# Side-chain swaps in a minibinder against bacterial acylphosphatase

The starting design is a 91-residue minibinder that lays a face of its β-sheet against loops and a helix of its target, a bacterial acylphosphatase.

Target sequence: MKRAHIWVSGKVQGVFYRATAKEIAKRLRLKGWVRNLPDGRVEIVAEGDEDALRAFVDWCWEGPPLARVEDVKVVWEEATGEFDDFYVRY

Starting binder sequence: MGTLTVNDETYIVPAATARELHRVADENRRPDTEVAFGADVDSKGRVAVAVSIYDLNTGKLSMKAFNVTPEDYGEENAEDYEALKRFAATD

Predicted starting complex, target first:
């Protein structure tokens, strides 16, 4: 089990990025959270199977159809096992 | 005013917005699609509502969205706008 800390830049807020990320993460059996940052980015922490996380990161580059993703930064970390679901944060 | 139902909860939106979102939902509802309504908000507090269509065969997601503003609701319906915005912030 691995952990990815992800920052997404571009036109990524107000375009249903968080809701779509939550649905994709749940389909991939990932746990964690997604939130909007004050600077206009989207921040994600996800834990789960390494192959599922790599697929999720690939999706982050695509985003929902209304998004225009300009950059995805990923930091790989040791999983904590602290999450029991995937949800939207403040 | 009109309504959108999301996860068995009803939210108030402008009537023309509700009509168009429901029209798109009805036109795209098929056994091989998943159709859902949703809301979102950006860091500047701007609220949007949308219909999404997920094609179960291809995995393709399509969306149509409308921004809503406090002015669309007026002071009489301000609490309805705030309820939608709170939902948009947490979904």
């Amino acid at each position: 089990m691995k952990r990815a800390h992800i920052w997404v830049s571009g036109k990524v807020q107000g375009v249903f990025y968080r809701a779509t990320a939550k649905e994709i993460a749940k389909r991939l059996r990932l746990k964690g959270w997604v939130r909007n940052l004050p600077d206009g980015r989207v921040e994600i922490v996800a834990e789960g199977d390494e192959d599922a996380l790599r697929a999720f990161v690939d999706w982050c580059w695509e985003g929902p159809p209304l998004a225009r993703v300009e950059d995805v930064k990923v930091v790989w970390e040791e999983a904590t096992g602290e999450f029991d679901d995937f949800y939207v944060r403040y | 005013m009109g309504t959108l139902t999301v996860n068995d909860e009803t939210y108030i939106v402008p009537a023309a917005t509700a009509r168009e979102l429901h029209r798109v939902a009805d036109e795209n509802r098929r056994p091989d699609t998943e159709v859902a309504f949703g809301a979102d908000v950006d860091s500047k507090g701007r609220v949007a509502v949308a219909v999404s269509i997920y094609d179960l065969n291809t995995g393709k997601l399509s969306m149509k969205a409308f921004n809503v503003t406090p002015e669309d609701y007026g002071e009489e319906n301000a609490e309805d706008y705030e309820a939608l915005k709170r939902f948009a912030a947490t979904d």

The binder's Asp40 sits against the target's Gly14–Phe16 loop, and its Ala48, Ala50 and Met63 gather around the target's Phe16. Further along the sheet, the binder's Glu34 and Tyr54 meet the target's Arg27. All structures and outcomes here are computed rather than measured, with each effect drawn from a comparison of predicted interfaces.

Every swap is made in the binder, on the running best, which at first is the starting design.

## Leucine 61 to arginine

Leu61, on strand 5, rests against the target's Pro65. Versus the running best, the arginine mutant is predicted to bind far worse and is dropped. It has no reliable modelled placement, probably because a long, charged side chain is a poor partner for the nonpolar proline ring.

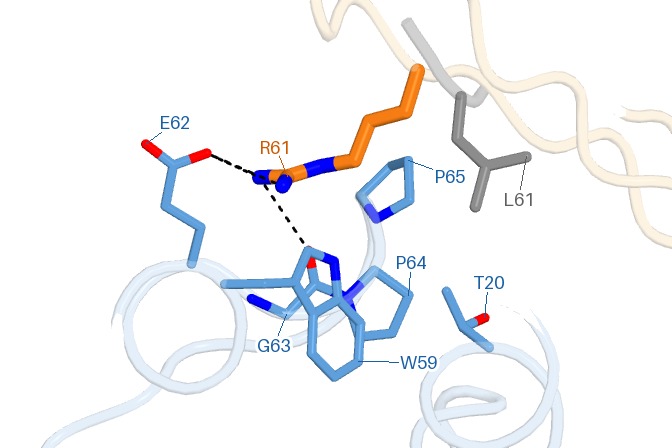
Leucine 61 (gray) to arginine (orange), with target residues in blue, including Thr20, Pro64 and Pro65. These views use one predicted model apiece and draw its polar contacts as dashes; a bond that most other predictions lack is treated as absent in the text.

## Valine 41 to glutamate

Val41, on strand 3, hydrogen-bonds through its backbone to the target's Asn36. Glutamate is predicted to roughly match the running best, so valine stays. The backbone keeps that bond and adds another to the target's Arg18. Since these contacts use the main chain, the side chain may matter little.

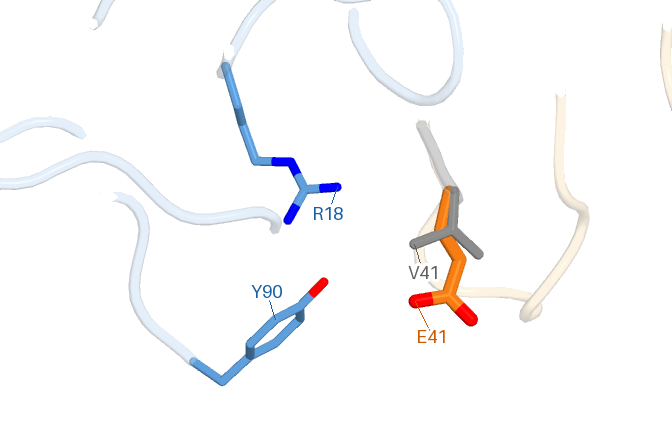
Valine 41 to glutamate, with the target's Arg18 and Tyr90.

## Alanine 50 to isoleucine

Ala50, on strand 4, lies against the target's Phe16. The computed binding outlook for isoleucine is strongly negative, and the swap is discarded. No dependable complex emerges. The likely cause is crowding, with the branched side chain taking space that the phenyl ring needs.

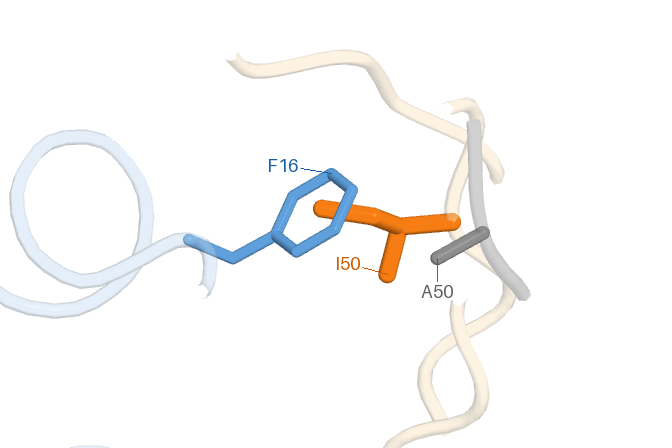
Alanine 50 to isoleucine, overlaid on the earlier pose, with the target's Phe16.

## Alanine 48 to tyrosine

Ala48, on the same strand, also touches the target's Phe16. With tyrosine, predicted binding is far worse than for the running best, so alanine remains. The mutant's position is uncertain, which suggests that another aromatic ring cannot fit where the sheet comes so close to the target.

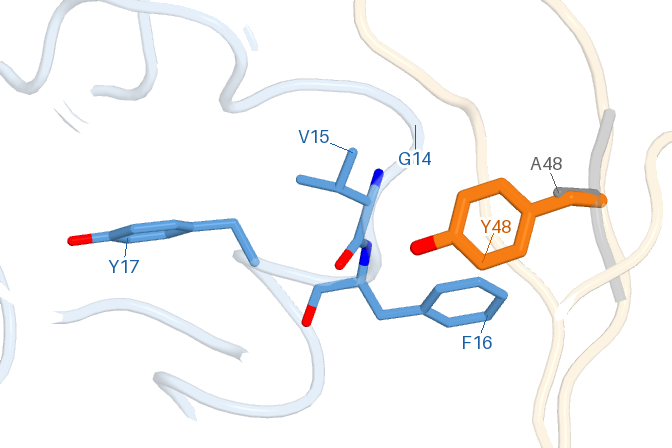
Alanine 48 to tyrosine, overlaid on the earlier pose, with the target's Gly14 through Tyr17.

## Tyrosine 54 to glutamate

Tyr54, on strand 4, leans on the target's Arg27 and hydrogen-bonds to it. Glutamate is predicted to underperform the running best by a wide margin and is not kept. Although it could in principle pair with that arginine, no convincing arrangement results. Loss of the ring, or repulsion from the target's Glu23 a helical turn away, may be responsible.

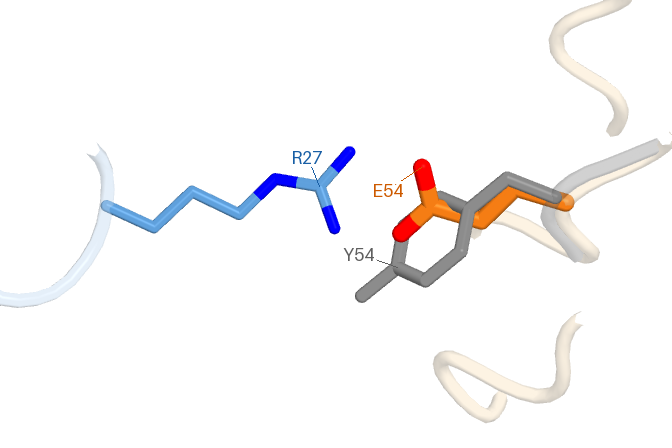
Tyrosine 54 to glutamate, overlaid on the earlier pose, with the target's Arg27.

## Alanine 50 to valine

Ala50 offers just a methyl group to the target's Phe16. The predicted outlook for valine is sharply negative, leaving the running best unchanged. As with isoleucine, the binder cannot be placed with confidence, so even a modest branched side chain appears too large here.

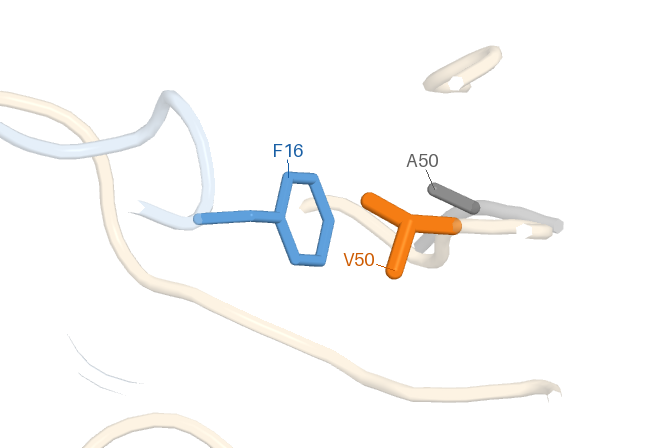
Alanine 50 to valine, overlaid on the earlier pose, with the target's Phe16.

## Methionine 63 to tryptophan

Met63, on strand 5, nestles among the target's Phe16, Pro65 and Leu66. Compared with the running best, the tryptophan mutant is expected to bind far worse and is set aside. Its docking is unresolved. Flexible methionine can presumably follow a nonpolar groove that a broad, rigid indole cannot.

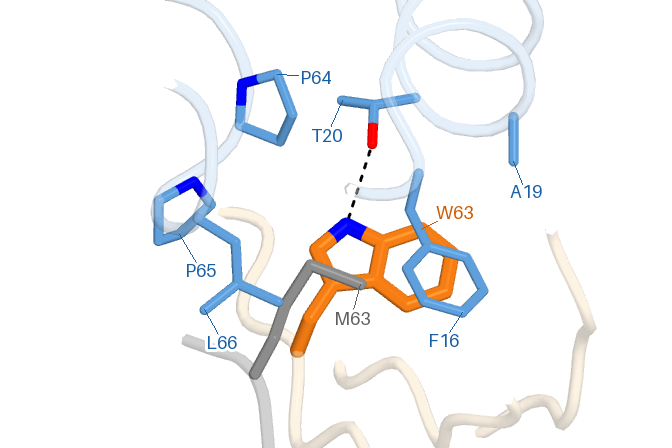
Methionine 63 to tryptophan, with target residues including Phe16, Pro65 and Leu66.

## Methionine 63 to arginine

Met63 spans the target's Phe16 and the loop carrying Pro65 and Leu66. Arginine falls far below the running best in the prediction, so methionine stays. The new side chain still touches Phe16 and hydrogen-bonds to the target's Thr20, but leaves Pro65 and Leu66. The polar bond apparently cannot repay the lost nonpolar contact.

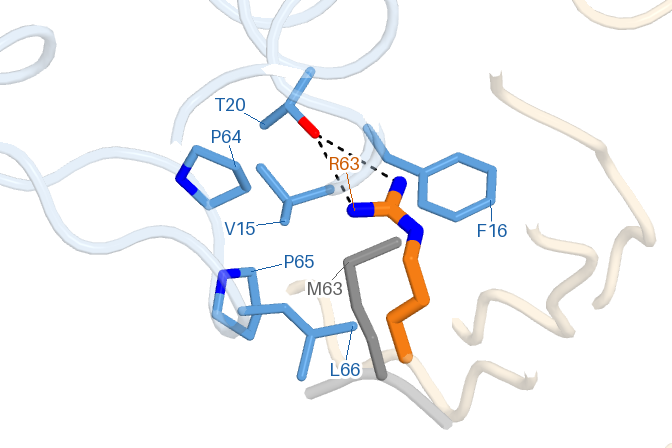
Methionine 63 to arginine, with target residues including Phe16, Thr20, Pro65 and Leu66.

## Aspartate 40 to serine

Asp40, on strand 3, hydrogen-bonds to the backbone of the target's Gly14, Val15 and Phe16 and forms a salt bridge with its Arg18. The modelled binding outlook for serine is very poor, and it is dropped. No reliable complex is obtained. Serine is probably too short, and lacks the charge, to replace a carboxylate cupped by backbone amides.

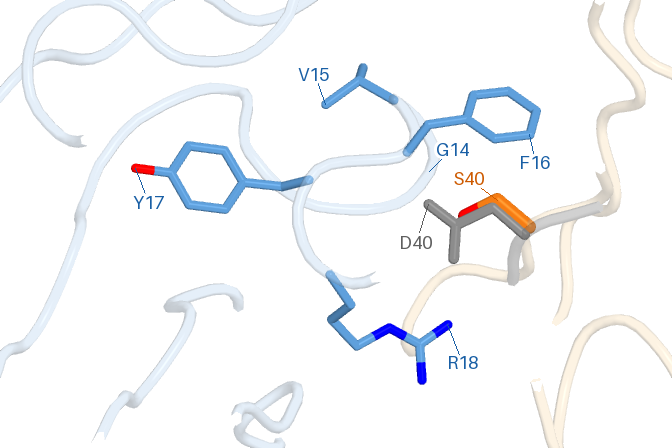
Aspartate 40 to serine, with the target's Gly14 through Arg18.

## Aspartate 40 to phenylalanine

Besides its polar bonds, Asp40 fits closely against the target's Gly14 and Phe16. Versus the running best, the phenylalanine mutant is predicted to bind far worse, so aspartate remains. The binder finds no clear seat, plausibly because the ring adds bulk while offering the loop's amides no good hydrogen-bond partner.

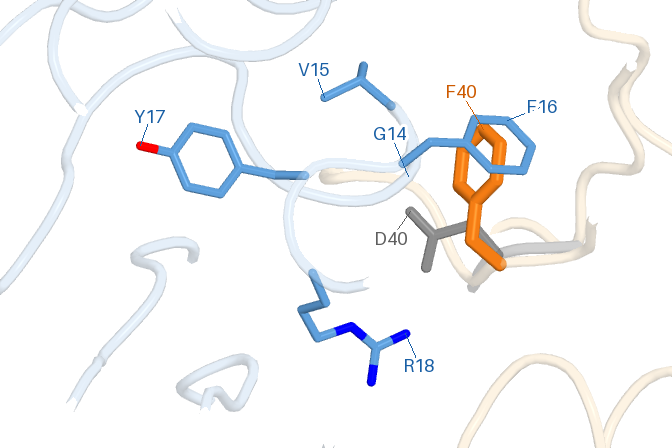
Aspartate 40 to phenylalanine, overlaid on the earlier pose, with the target's Gly14 through Arg18.

## Aspartate 40 to tyrosine

Asp40 engages both the target's loop backbone and its Arg18. Tyrosine is computed to trail the running best by a long way and is discarded. Placement is again uncertain. The hydroxyl can hydrogen-bond, but it is uncharged and probably sits too far out to stand in for the carboxylate.

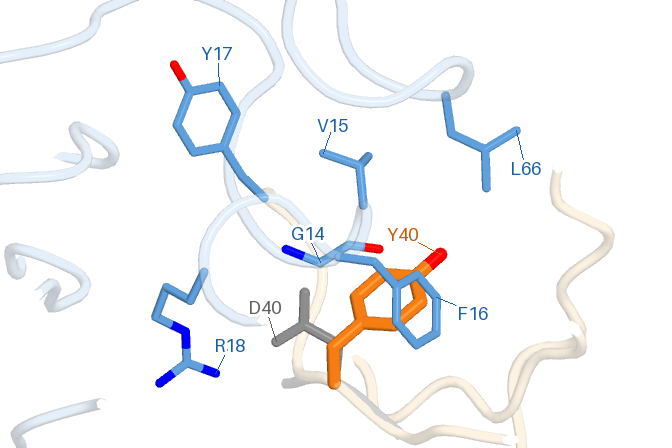
Aspartate 40 to tyrosine, overlaid on the earlier pose, with the target's Gly14 through Arg18 and Leu66.

## Aspartate 91 to glutamine

Asp91, the binder's C-terminal residue, only grazes the target's Ala19, Lys22 and Val88. The predicted binding outlook for glutamine is positive, and this mutant becomes the running best. Gln91 makes similarly light contact with the target's Arg18, Ala19 and Val88, so the contacts do not explain the gain.

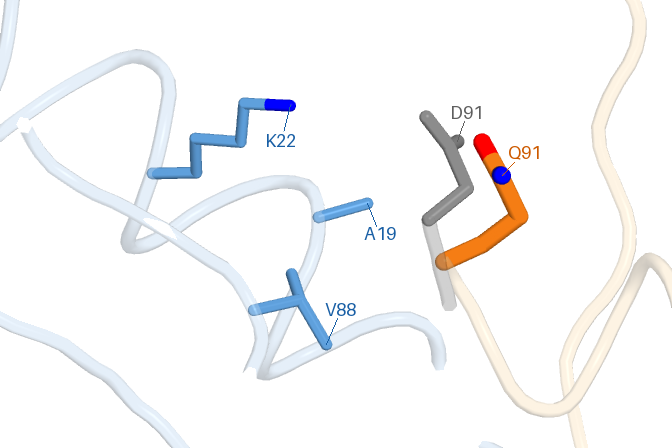
Aspartate 91 to glutamine, with the target's Ala19, Lys22 and Val88.

## Leucine 61 to valine

Leu61 provides a nonpolar surface for the target's Pro65. Against the running best, now carrying Gln91, the valine mutant is predicted to bind far worse and is not kept. Valine still touches Pro65, but the binder's Ser43 loses a hydrogen bond to the target's Gln13 and its packing against the target's Pro38. The shorter side chain may tilt the binder enough to loosen that separate patch.

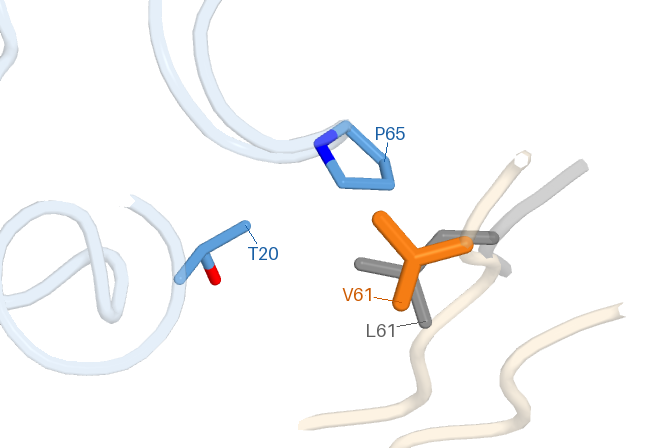
Leucine 61 to valine, with the target's Thr20 and Pro65.

## Aspartate 42 to tyrosine

Asp42, on strand 3, lies alongside the target's Gln13. Tyrosine is expected to underperform the running best severely, so aspartate stays. The mutant has no trustworthy bound position. A large ring may disturb this stretch, where the binder's Val41 and Ser43 both hydrogen-bond to the target.

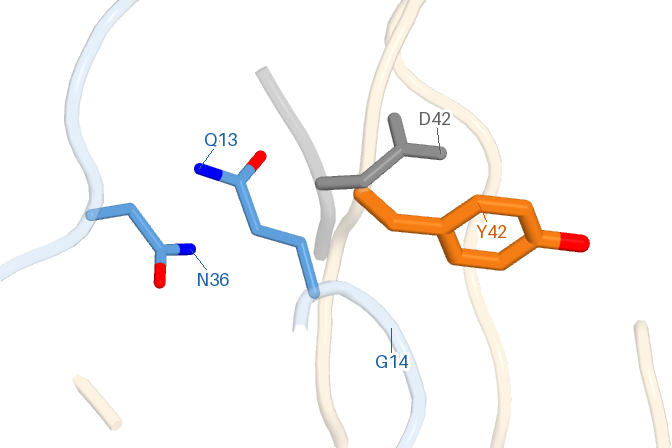
Aspartate 42 to tyrosine, with the target's Gln13, Gly14 and Asn36.

## Aspartate 40 to arginine

Asp40 holds a negative charge between the target's loop amides and its Arg18. The computed outlook for arginine is strongly negative, and the swap is dropped. No well-defined complex results. Arginine likely repels Arg18 and, like the other replacements here, removes the carboxylate that suits the loop.

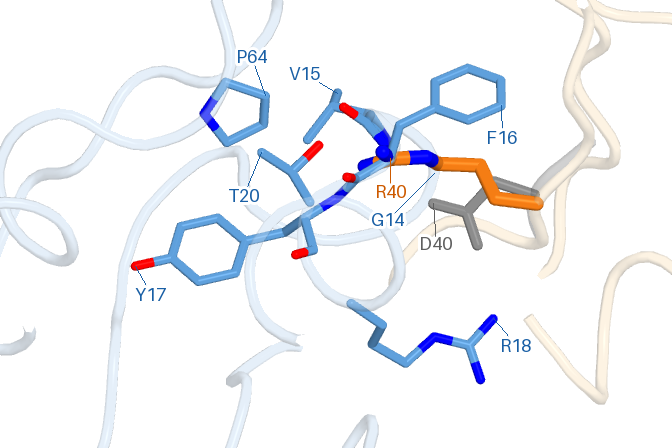
Aspartate 40 to arginine, overlaid on the earlier pose, with target residues including Gly14 through Arg18.

## Aspartate 42 to leucine

Asp42 contacts the target's Gln13 just before the binder's strand turns into a loop. Relative to the running best, leucine gives far worse predicted binding and is discarded. As with tyrosine, the docking is uncertain. A small polar residue may help shape the turn, though the Gln13 contact alone does not explain so large a loss.

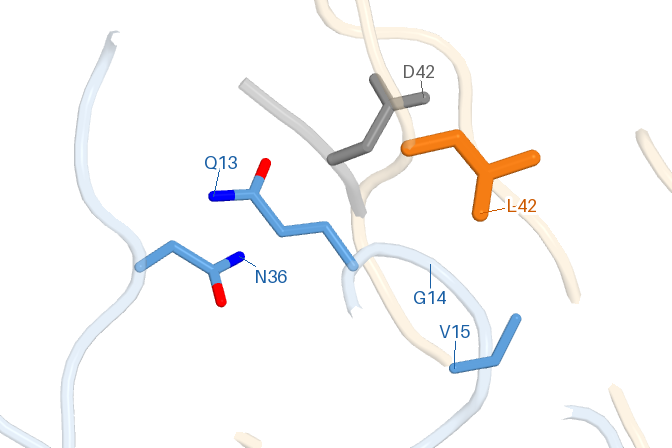
Aspartate 42 to leucine, overlaid on the earlier pose, with the target's Gln13, Gly14, Val15 and Asn36.

## Tyrosine 54 to arginine

In the running best, Tyr54 hydrogen-bonds to the target's Arg27. The arginine mutant is predicted to outperform that design and replaces it. Arg54 forms a salt bridge with the target's Glu23, while also lying near the like charge of Arg27. The attraction seems to outweigh the repulsion, and a dominant role for Glu23 would also fit glutamate's poor showing here.

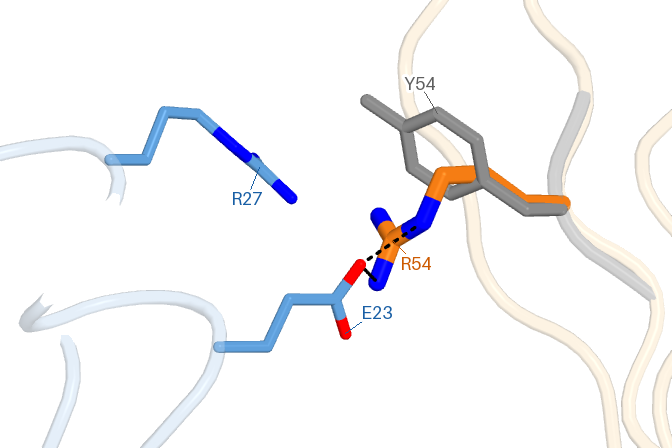
Tyrosine 54 to arginine, with the target's Glu23 and Arg27.

## Glycine 38 to methionine

Gly38, on strand 3, scarcely reaches the target's Phe16. The modelled binding outlook for methionine is positive, and it joins Arg54 and Gln91 in the running best. Met38 presses against Phe16, and the binder's Ala65 now meets that ring too. Methionine probably fills a gap left by glycine, burying the ring more fully.

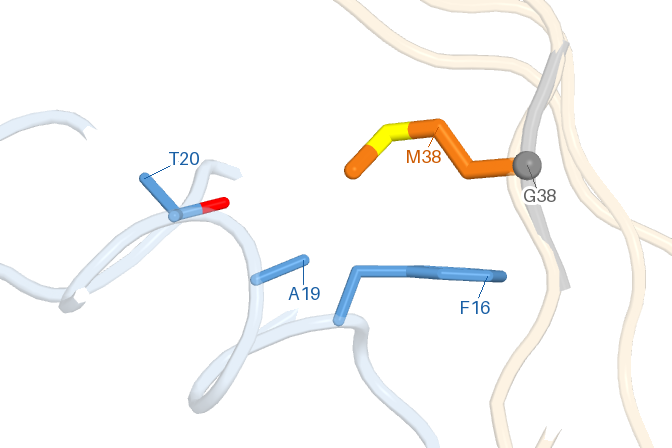
Glycine 38 to methionine, with the target's Phe16, Ala19 and Thr20.

## Alanine 65 to isoleucine

Ala65, on strand 5, borders the target's Phe16. Versus the running best, the isoleucine mutant is predicted to bind far worse, so alanine stays. Ile65 touches both Phe16 and the target's Leu66, but the binder's Met63 loses Leu66, and a backbone hydrogen bond between the binder's Gln91 and the target's Ala19 disappears. The added bulk may wedge the surfaces apart.

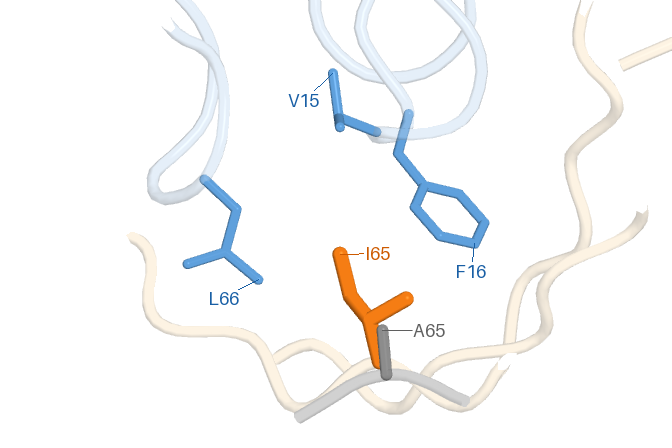
Alanine 65 to isoleucine, with the target's Val15, Phe16 and Leu66.

## The resulting design

The overall best carries glycine 38 to methionine, tyrosine 54 to arginine and aspartate 91 to glutamine. It is predicted to bind far better than the starting design, and its interface is modelled with confidence.

Final binder sequence: MGTLTVNDETYIVPAATARELHRVADENRRPDTEVAFMADVDSKGRVAVAVSIRDLNTGKLSMKAFNVTPEDYGEENAEDYEALKRFAATQ

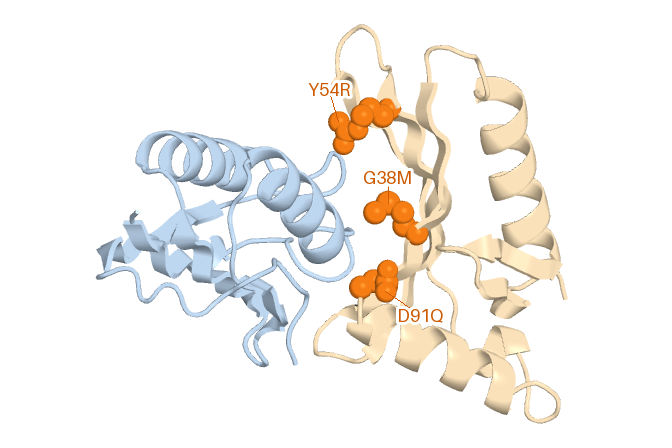
The final complex, with the target in pale blue, the binder in pale orange and the side chains that differ from the start as orange spheres.

## What this target wants from a binder

The predictions favor aspartate at binder position 40, bonded to the target's Gly14–Phe16 backbone and Arg18; serine, aromatic and basic replacements all fare far worse. They also favor a fitted nonpolar pocket for the target's Phe16, with flexible methionines at binder positions 38 and 63 and small alanines at 48, 50 and 65. The binder's Met63 and Leu61 extend this surface to the target's Pro65.

Around that core, the favored binder keeps Asp42 beside the target's Gln13, offers Arg54 to the target's Glu23 and ends in Gln91. Binder position 41, which bonds through its backbone, accepts valine or glutamate. The predictions argue against enlarging the pocket alanines, putting arginine at 61 or 63, shortening 61, or placing tryptophan at 63, a bulky hydrophobic residue at 42 or a negative charge at 54.